Side-chain swaps in a minibinder against a DUF192 protein

The target is a DUF192 domain-containing protein from Alphaproteobacteria: MEERDVTVVTDDGEQHRFTVEVASTPEQQRRGMMFRESLAPDRGMIFIYEEERVASFWMRNTYIPLDMIFVRADGTIARIAENTIPLSETPYSSLEPVTIVFEIAGGRAAELGIEEGDRLVL

The starting design is an 80-residue helical minibinder: SLKNLSEEDLKKIFNLPMAKPMEGGVSLLEVLLSMMTLEDKKRIQALFERYYDQAVSGYEREMISELIKAVKKAIEEMGQ

Folding the sequences together gives this model.
């Protein structure tokens, strides 16, 4: 799976780097983080839409809690679903159009002070 | 019947909270479909199929698949 570096820049100027897997094929996107037993603190996955849309993601077959970070076309974080519930099939929604869904280990956003309005730089 | 729906109107139907396949959500879509011309039903089917190909989550692909099934059923019922 393709990997790339991304950086979250907080409002106070701190920078947090992650090495993310890029889910680019339909199968990679369908699978996502399913069946993973762990996720390292500076690792994650991104999903990219060609056009802005309201994103909805679930935790089906996903054993580890995630932070789902929904990112607008301008790179700002629109919403964070923190510590998603493993195995839940209830969808987590961006509630507004976004272009990127960025998933990291559950609780990492809070640990690093990552909040709505911060920027994701690819 | 609803006539002359724009592409933006069709995209709005996709984004309606109750049009998506959740418990009870398909029923609103069925009402809207019953009011659309055959031509616009085919147009929204094509839009939903394109969205299926562009979806980036398993949840979205399953949801869009159910929407496509509802549109195909509505088209089939008009042909009777």

The site on the target is mostly loops, which present aromatic side chains (Y49, F57, W58) among polar and charged ones (R53, S56, R60). A target strand adds F47, and a helix adds P26, Q29 and R30. The binder meets this surface mainly with a short loop (V56, S57) and the beginning of its fourth helix (G58 to E62).

Every structure here is predicted, and every statement about binding is computed from those models rather than measured. Each variant is built on the best design so far, called the working design, and is compared with it.

Variant 1. What does G58P do at the start of the binder's fourth helix? Result: it ranks far worse and is dropped. Binder G58 only brushes target Q29, R30 and W58, yet with proline the binder has no reliable placement. Proline adds a ring, restricts the backbone and removes its amide hydrogen, so this position may need a small residue with backbone freedom.

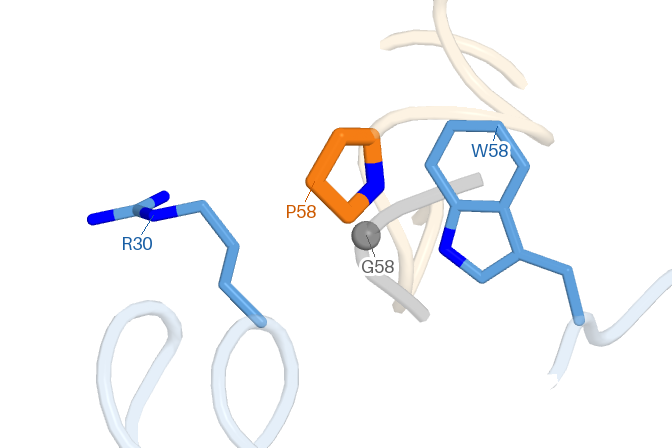
G58P near target R30 and W58, with the old side chain in gray, the new one in orange and target residues in blue. Each close-up shows one of several predicted models, with close polar atoms joined by dashes; some don't hold up in repeat predictions, and the text doesn't count them.

Variant 2. How does the binder respond to V56L+S57P+G58S, across the loop and into the helix? Result: predicted affinity is lower, and the working design stands. Binder V56 nestles against target Q29, F47, Y49 and F57, while binder S57 hydrogen-bonds to the backbone of target S56. The variant's pose is uncertain. A larger leucine could crowd the aromatic patch, and proline has no hydroxyl to offer, but the three swaps cannot be separated.

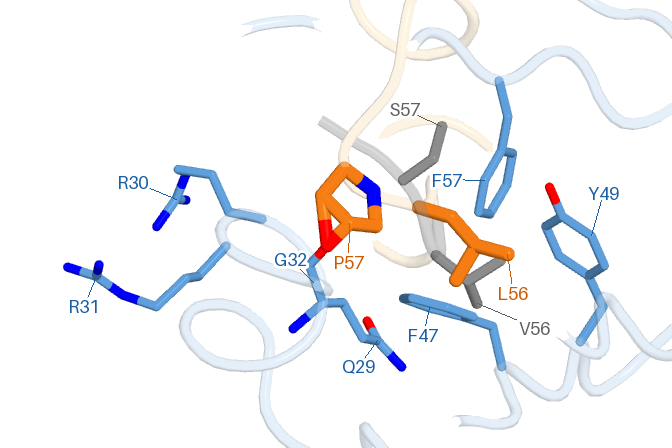
V56L and S57P, with target residues including Q29, F47, Y49 and F57.

Variant 3. What comes of M22A+S27A+R61Y, two swaps in helix 2 and one in helix 4? Result: the variant is predicted to bind far more tightly and becomes the working design. Like the arginine before it, binder Y61 rests on target P26 and hydrogen-bonds to target Q29, but it also lies against target R30. Binder Y52 gains a hydrogen bond to that same arginine, and binder Y59 now reaches target F57. A neutral ring plausibly suits target R30 better than another positive charge does. Binder positions 22 and 27 make no lasting contact before or after, though the alanines may help indirectly.

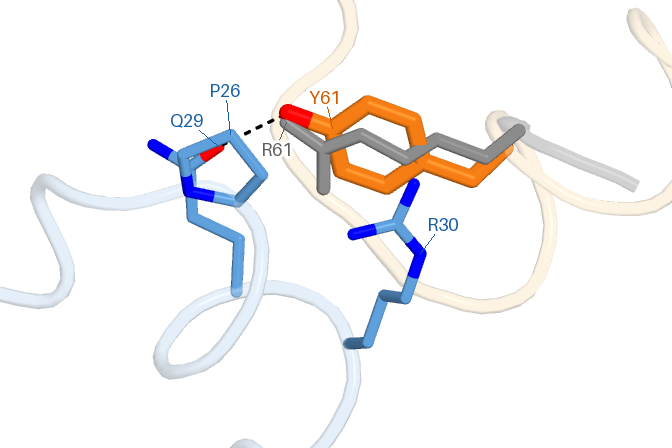
R61Y beside target P26, Q29 and R30.

Variant 4. What if Y59D puts an acid in place of a ring in helix 4? Result: predicted affinity is much lower, so the tyrosine stays. Binder Y59 spreads across target S56, F57, W58 and P91, and with aspartate no dependable complex emerges. Aspartate is probably too short to cover this largely nonpolar surface, and its charge would be costly to shield from water.

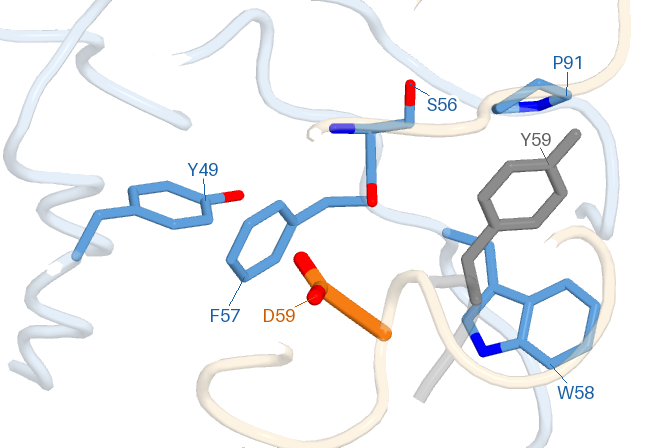
Y59D overlaid on the earlier pose, near target S56, F57, W58 and P91.

Variant 5. How does S57Q+Y59F+E60L fare at the center of the interface? Result: it ranks far worse and is set aside. Binder E60 hydrogen-bonds to target Y49 and to the backbone of target S56, which a leucine side chain cannot do. The variant also lengthens binder residue 57 and takes the hydroxyl off residue 59. Its placement is unreliable, so lost hydrogen bonding is only a likely explanation.

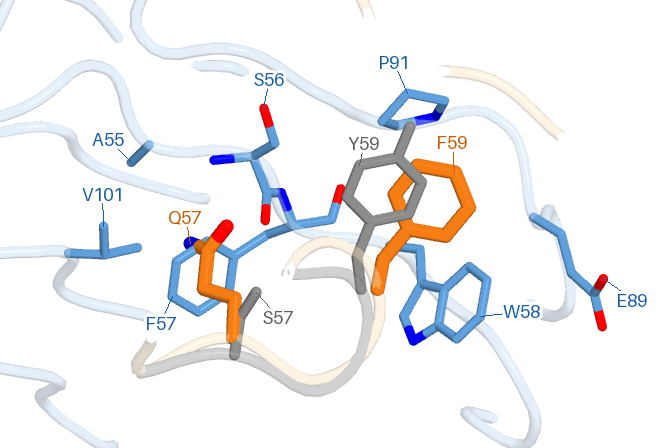
Y59F and S57Q overlaid on the earlier pose, near target S56, F57, W58 and P91.

Variant 6. What happens when S57A+Y61V+E62L makes three contact residues aliphatic? Result: this variant is predicted to bind far more weakly and is not kept. The swaps remove the side chains that link binder S57 to the backbone of target S56, binder Y61 to target P26, Q29 and R30, and binder E62 to target W58. No clear binding mode remains, which suggests that hydrophobic surface alone cannot replace these particular fits.

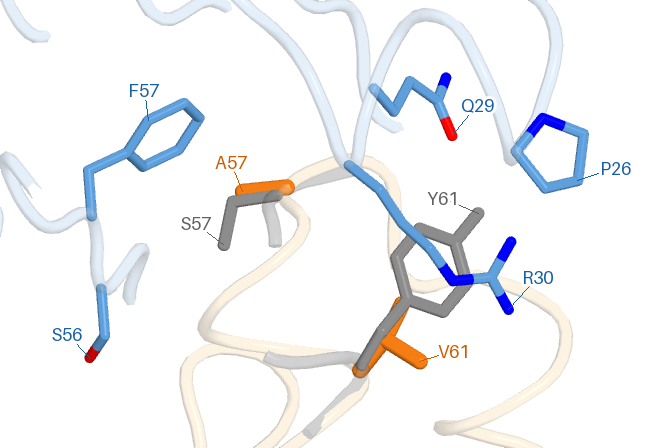
S57A and Y61V overlaid on the earlier pose, with target P26, Q29, R30, S56 and F57.

Variant 7. Where does P21R+R50E+E60M land? Result: it ranks far worse, leaving the working design unchanged. Binder P21, in a loop, only grazes target P91, and binder R50 in helix 3 has no regular partner. The model cannot place the variant with confidence. Suspicion falls on E60M, since methionine has glutamate's reach without its carboxylate for target Y49 and S56, although the other two swaps also alter charge.

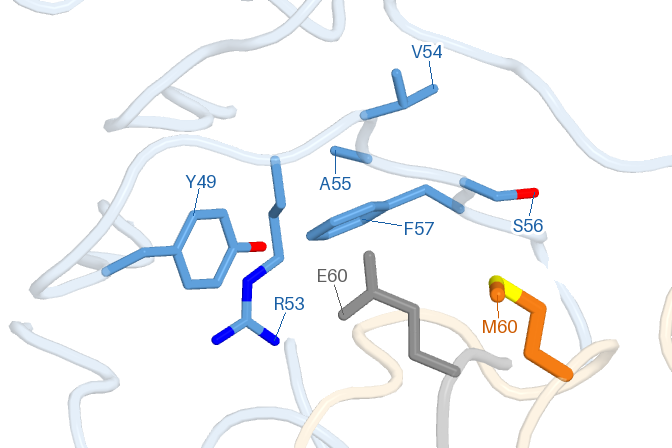
E60M among target Y49, R53, S56 and F57.

Variant 8. What is the effect of Q54M+E60K+Y61W, spanning helices 3 and 4? Result: predicted affinity is far lower, and none of the swaps is kept. Binder Q54 sits lightly by target Y49, E51 and R53, whereas binder E60 and Y61 are closely engaged. Lysine turns a hydrogen-bond acceptor into a positively charged donor, and tryptophan asks for more room beside the target helix. Either could explain why the variant finds no convincing pose.

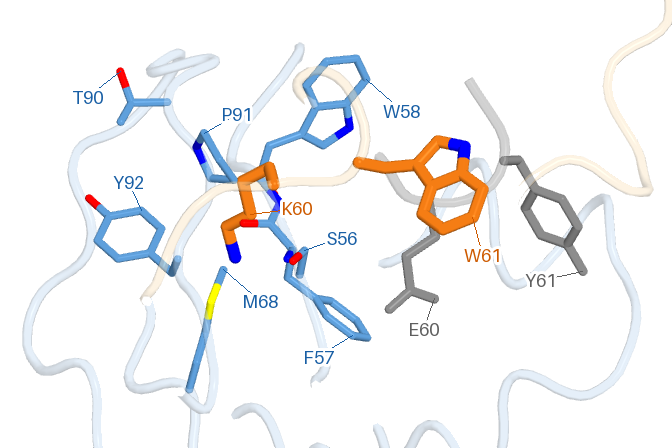
E60K and Y61W overlaid on the earlier pose, with target residues including S56, F57, W58 and P91.

Variant 9. How about A55Y+V56S+I64Q, in the binding loop and helix 4? Result: it is predicted to bind much more weakly and is discarded. Binder A55 and I64 have only glancing contacts, both including target R53, but binder V56 fills the patch formed by target Q29, F47, Y49 and F57. A small polar serine would probably fill it poorly, and the new tyrosine next door may crowd the loop. The modelled complex is too uncertain to tell.

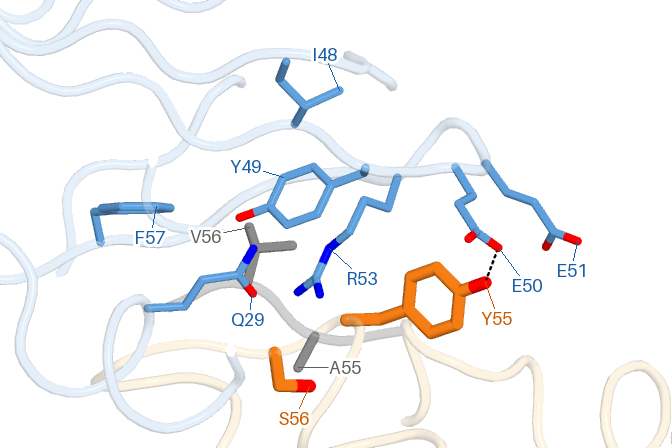
V56S and A55Y near target Q29, Y49, E51, R53 and F57.

Variant 10. What do the hydrophobic swaps P21I+Y59F+E60F bring? Result: the variant ranks far worse, and the working design carries on. Binder P21 is marginal to the interface, while binder Y59 and E60 both lie against target S56. Phenylalanine at 60 adds bulk and cannot supply glutamate's hydrogen bonds, a plausible reason why no trustworthy pose appears. Y59F again comes with a swap at 60, so its own effect is unknown.

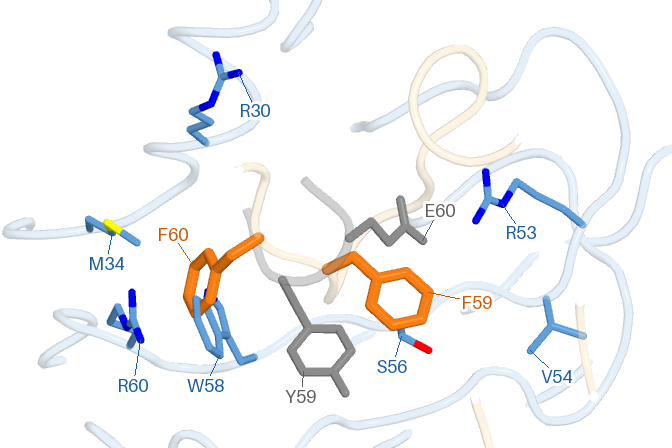
E60F and Y59F overlaid on the earlier pose, with target residues including R53, S56, W58 and R60.

Variant 11. Does G24E, in helix 2, make a difference? Result: predicted affinity is higher, and the swap joins the working design. Neither glycine nor glutamate here holds a contact with the target, so direct contacts do not explain the gain. Elsewhere, binder N15 now leans on target V54. Glutamate favors a helix more than glycine does and may steady the binder's fold.

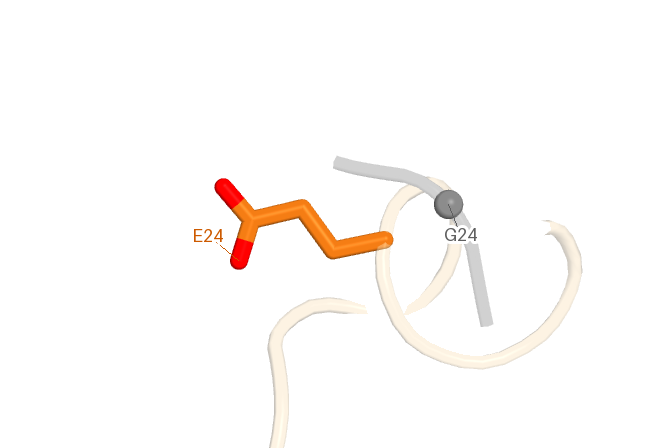
G24E on the binder, with no target residue near enough to draw.

Variant 12. What follows when L10K+Y59R adds two positive charges? Result: the variant ranks better, and both swaps are carried forward. Binder R59 keeps the tyrosine's contacts with target S56, F57, W58 and P91 and adds a hydrogen bond to target S56. Unlike aspartate, arginine has a long chain and a flat, positive tip, which may suit this aromatic surface. Binder position 10, in helix 1, has no stable target contact either way, but a contribution from L10K cannot be excluded.

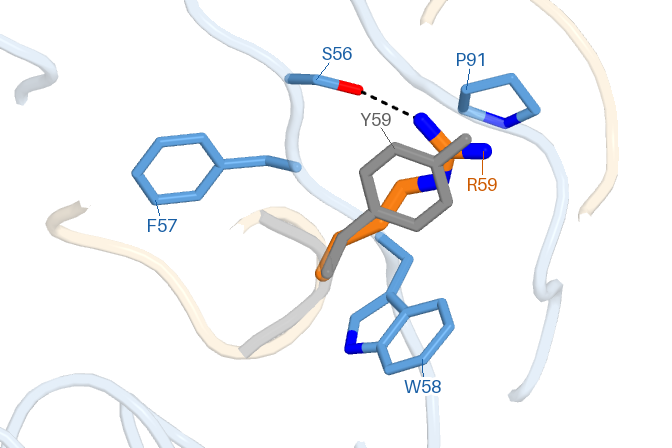
Y59R with target S56, F57, W58 and P91.

Variant 13. How does Y52H+E60D do, with a smaller ring and a shorter acid? Result: it is predicted to bind far more weakly and is left behind. Binder Y52, in helix 3, hydrogen-bonds to target R30, and histidine may not span that gap. Aspartate keeps the charge of binder E60 but could fall short of target Y49 and S56. The pose becomes doubtful, and either loss of reach might be responsible.

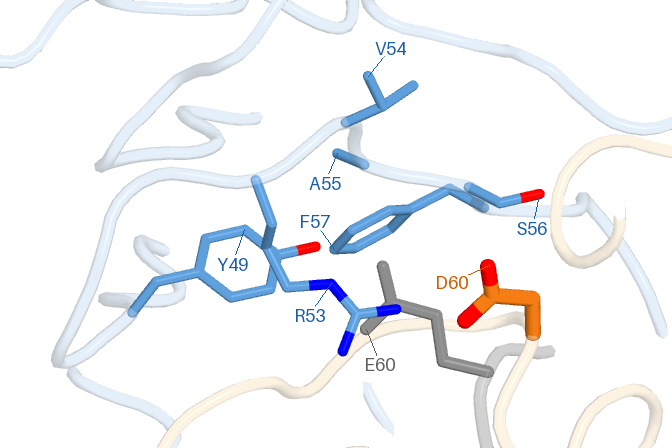
E60D overlaid on the earlier pose, near target Y49, R53, S56 and F57.

Variant 14. What does F14L+K20Q change at the rim of the interface? Result: predicted affinity is much lower, so neither swap stays. Binder F14, in helix 1, lies against target R53, and leucine loses that contact. In the nearby loop, binder K20 only skims target P91, whereas glutamine settles against target T90 and P91. The contact between ring and arginine may be worth more than this new packing, though neither swap is tested alone.

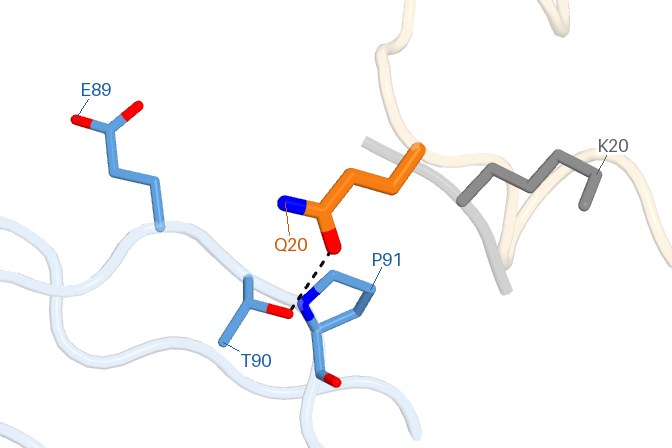
K20Q next to target E89, T90 and P91.

Variant 15. What about P21L+I64Q, one swap in a loop and one in helix 4? Result: the pair ranks far worse and is not adopted. Binder P21 and I64 hardly meet target P91 and R53, respectively, so contacts say little about why the variant lacks a reliable pose. The proline may shape its loop, or the isoleucine may support the binder's own packing.

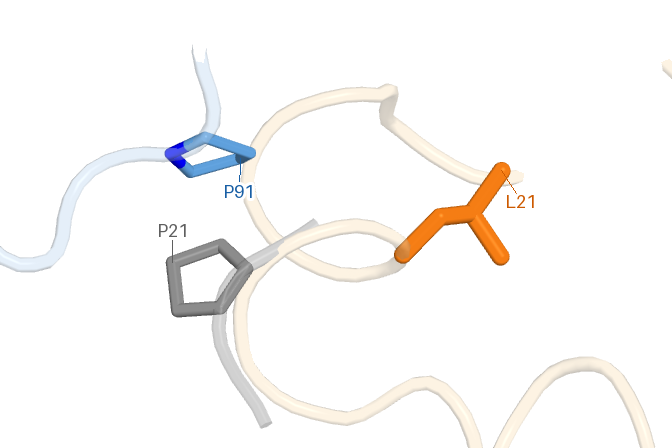
P21L overlaid on the earlier pose, beside target P91.

Variant 16. How does helix 4 take R59L+Y61H+E62M? Result: the variant is predicted to bind much more weakly, and the working design is retained. Binder R59 hydrogen-bonds to target S56, binder Y61 does so to target Q29, and binder E62 forms a salt bridge with target R60. Leucine and methionine cannot make those polar links, and histidine is shorter than tyrosine. With no credible docking to inspect, the loss cannot be assigned to one swap.

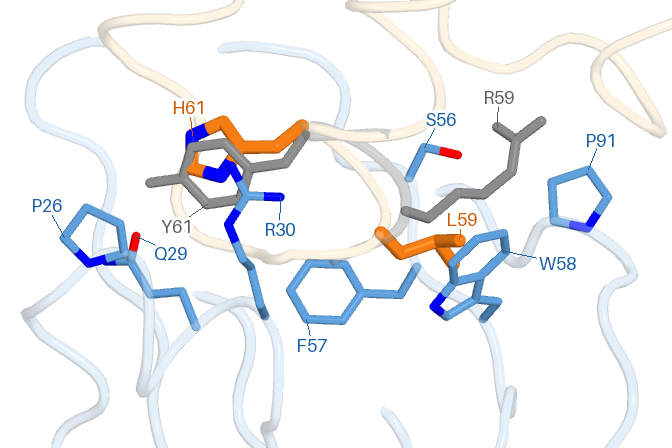
R59L and Y61H overlaid on the earlier pose, with target residues including Q29, R30, S56 and W58.

Variant 17. What does M63F do further along helix 4? Result: it ranks worse, so the methionine stays. Neither side chain keeps a contact with the target. A salt bridge appears between binder R50 and target E51, which leaves the decline unexplained by contacts. The rigid ring may fit less comfortably within the binder.

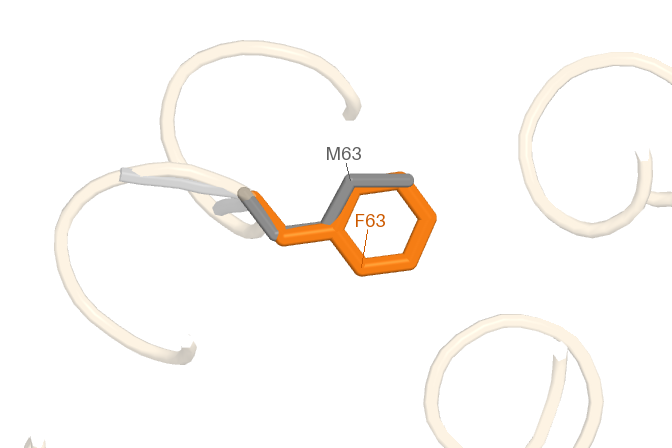
M63F on the binder, with no target residue close enough to show.

The best design is variant 12, which carries L10K+M22A+G24E+S27A+Y59R+R61Y. It ranks far better than the start, and its interface is predicted with confidence.

Its sequence is: SLKNLSEEDKKKIFNLPMAKPAEEGVALLEVLLSMMTLEDKKRIQALFERYYDQAVSGREYEMISELIKAVKKAIEEMGQ

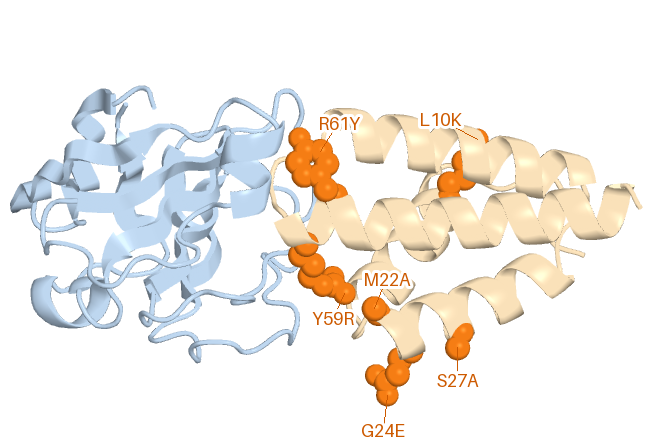
The final complex, with the target in pale blue, the binder in pale orange and side chains that differ from the start as orange spheres.

Against this target, the predictions favor an interface carried by binder positions 56 to 62. V56 supplies a compact hydrophobic group for target F47, Y49 and F57. Binder S57 offers a small polar group to the backbone of target S56, and binder G58 makes a backbone-to-backbone hydrogen bond with target Q29 in the final model. Position 59 appears to need a side chain large enough to cover target F57, W58 and P91, with arginine in the best design.

Further along, the models favor glutamate at 60 for hydrogen bonds to target Y49 and S56, tyrosine at 61 against the target helix, and glutamate at 62 for target W58 and R60. Around this core, binder F14 and Y51 meet target R53, binder N15 meets target V54, and binder Y52 hydrogen-bonds to target R30.

The clearest things to avoid, from single swaps, are proline at 58, aspartate at 59 and, less severely, phenylalanine at 63. Every variant that replaces binder V56, S57, E60 or E62 also ranks worse, as does every one that replaces P21 or I64, though always alongside other swaps. Overall, the predictions favor keeping the core's hydrogen bonds and packing while adding to them, with helix-friendly residues in helix 2, away from the target.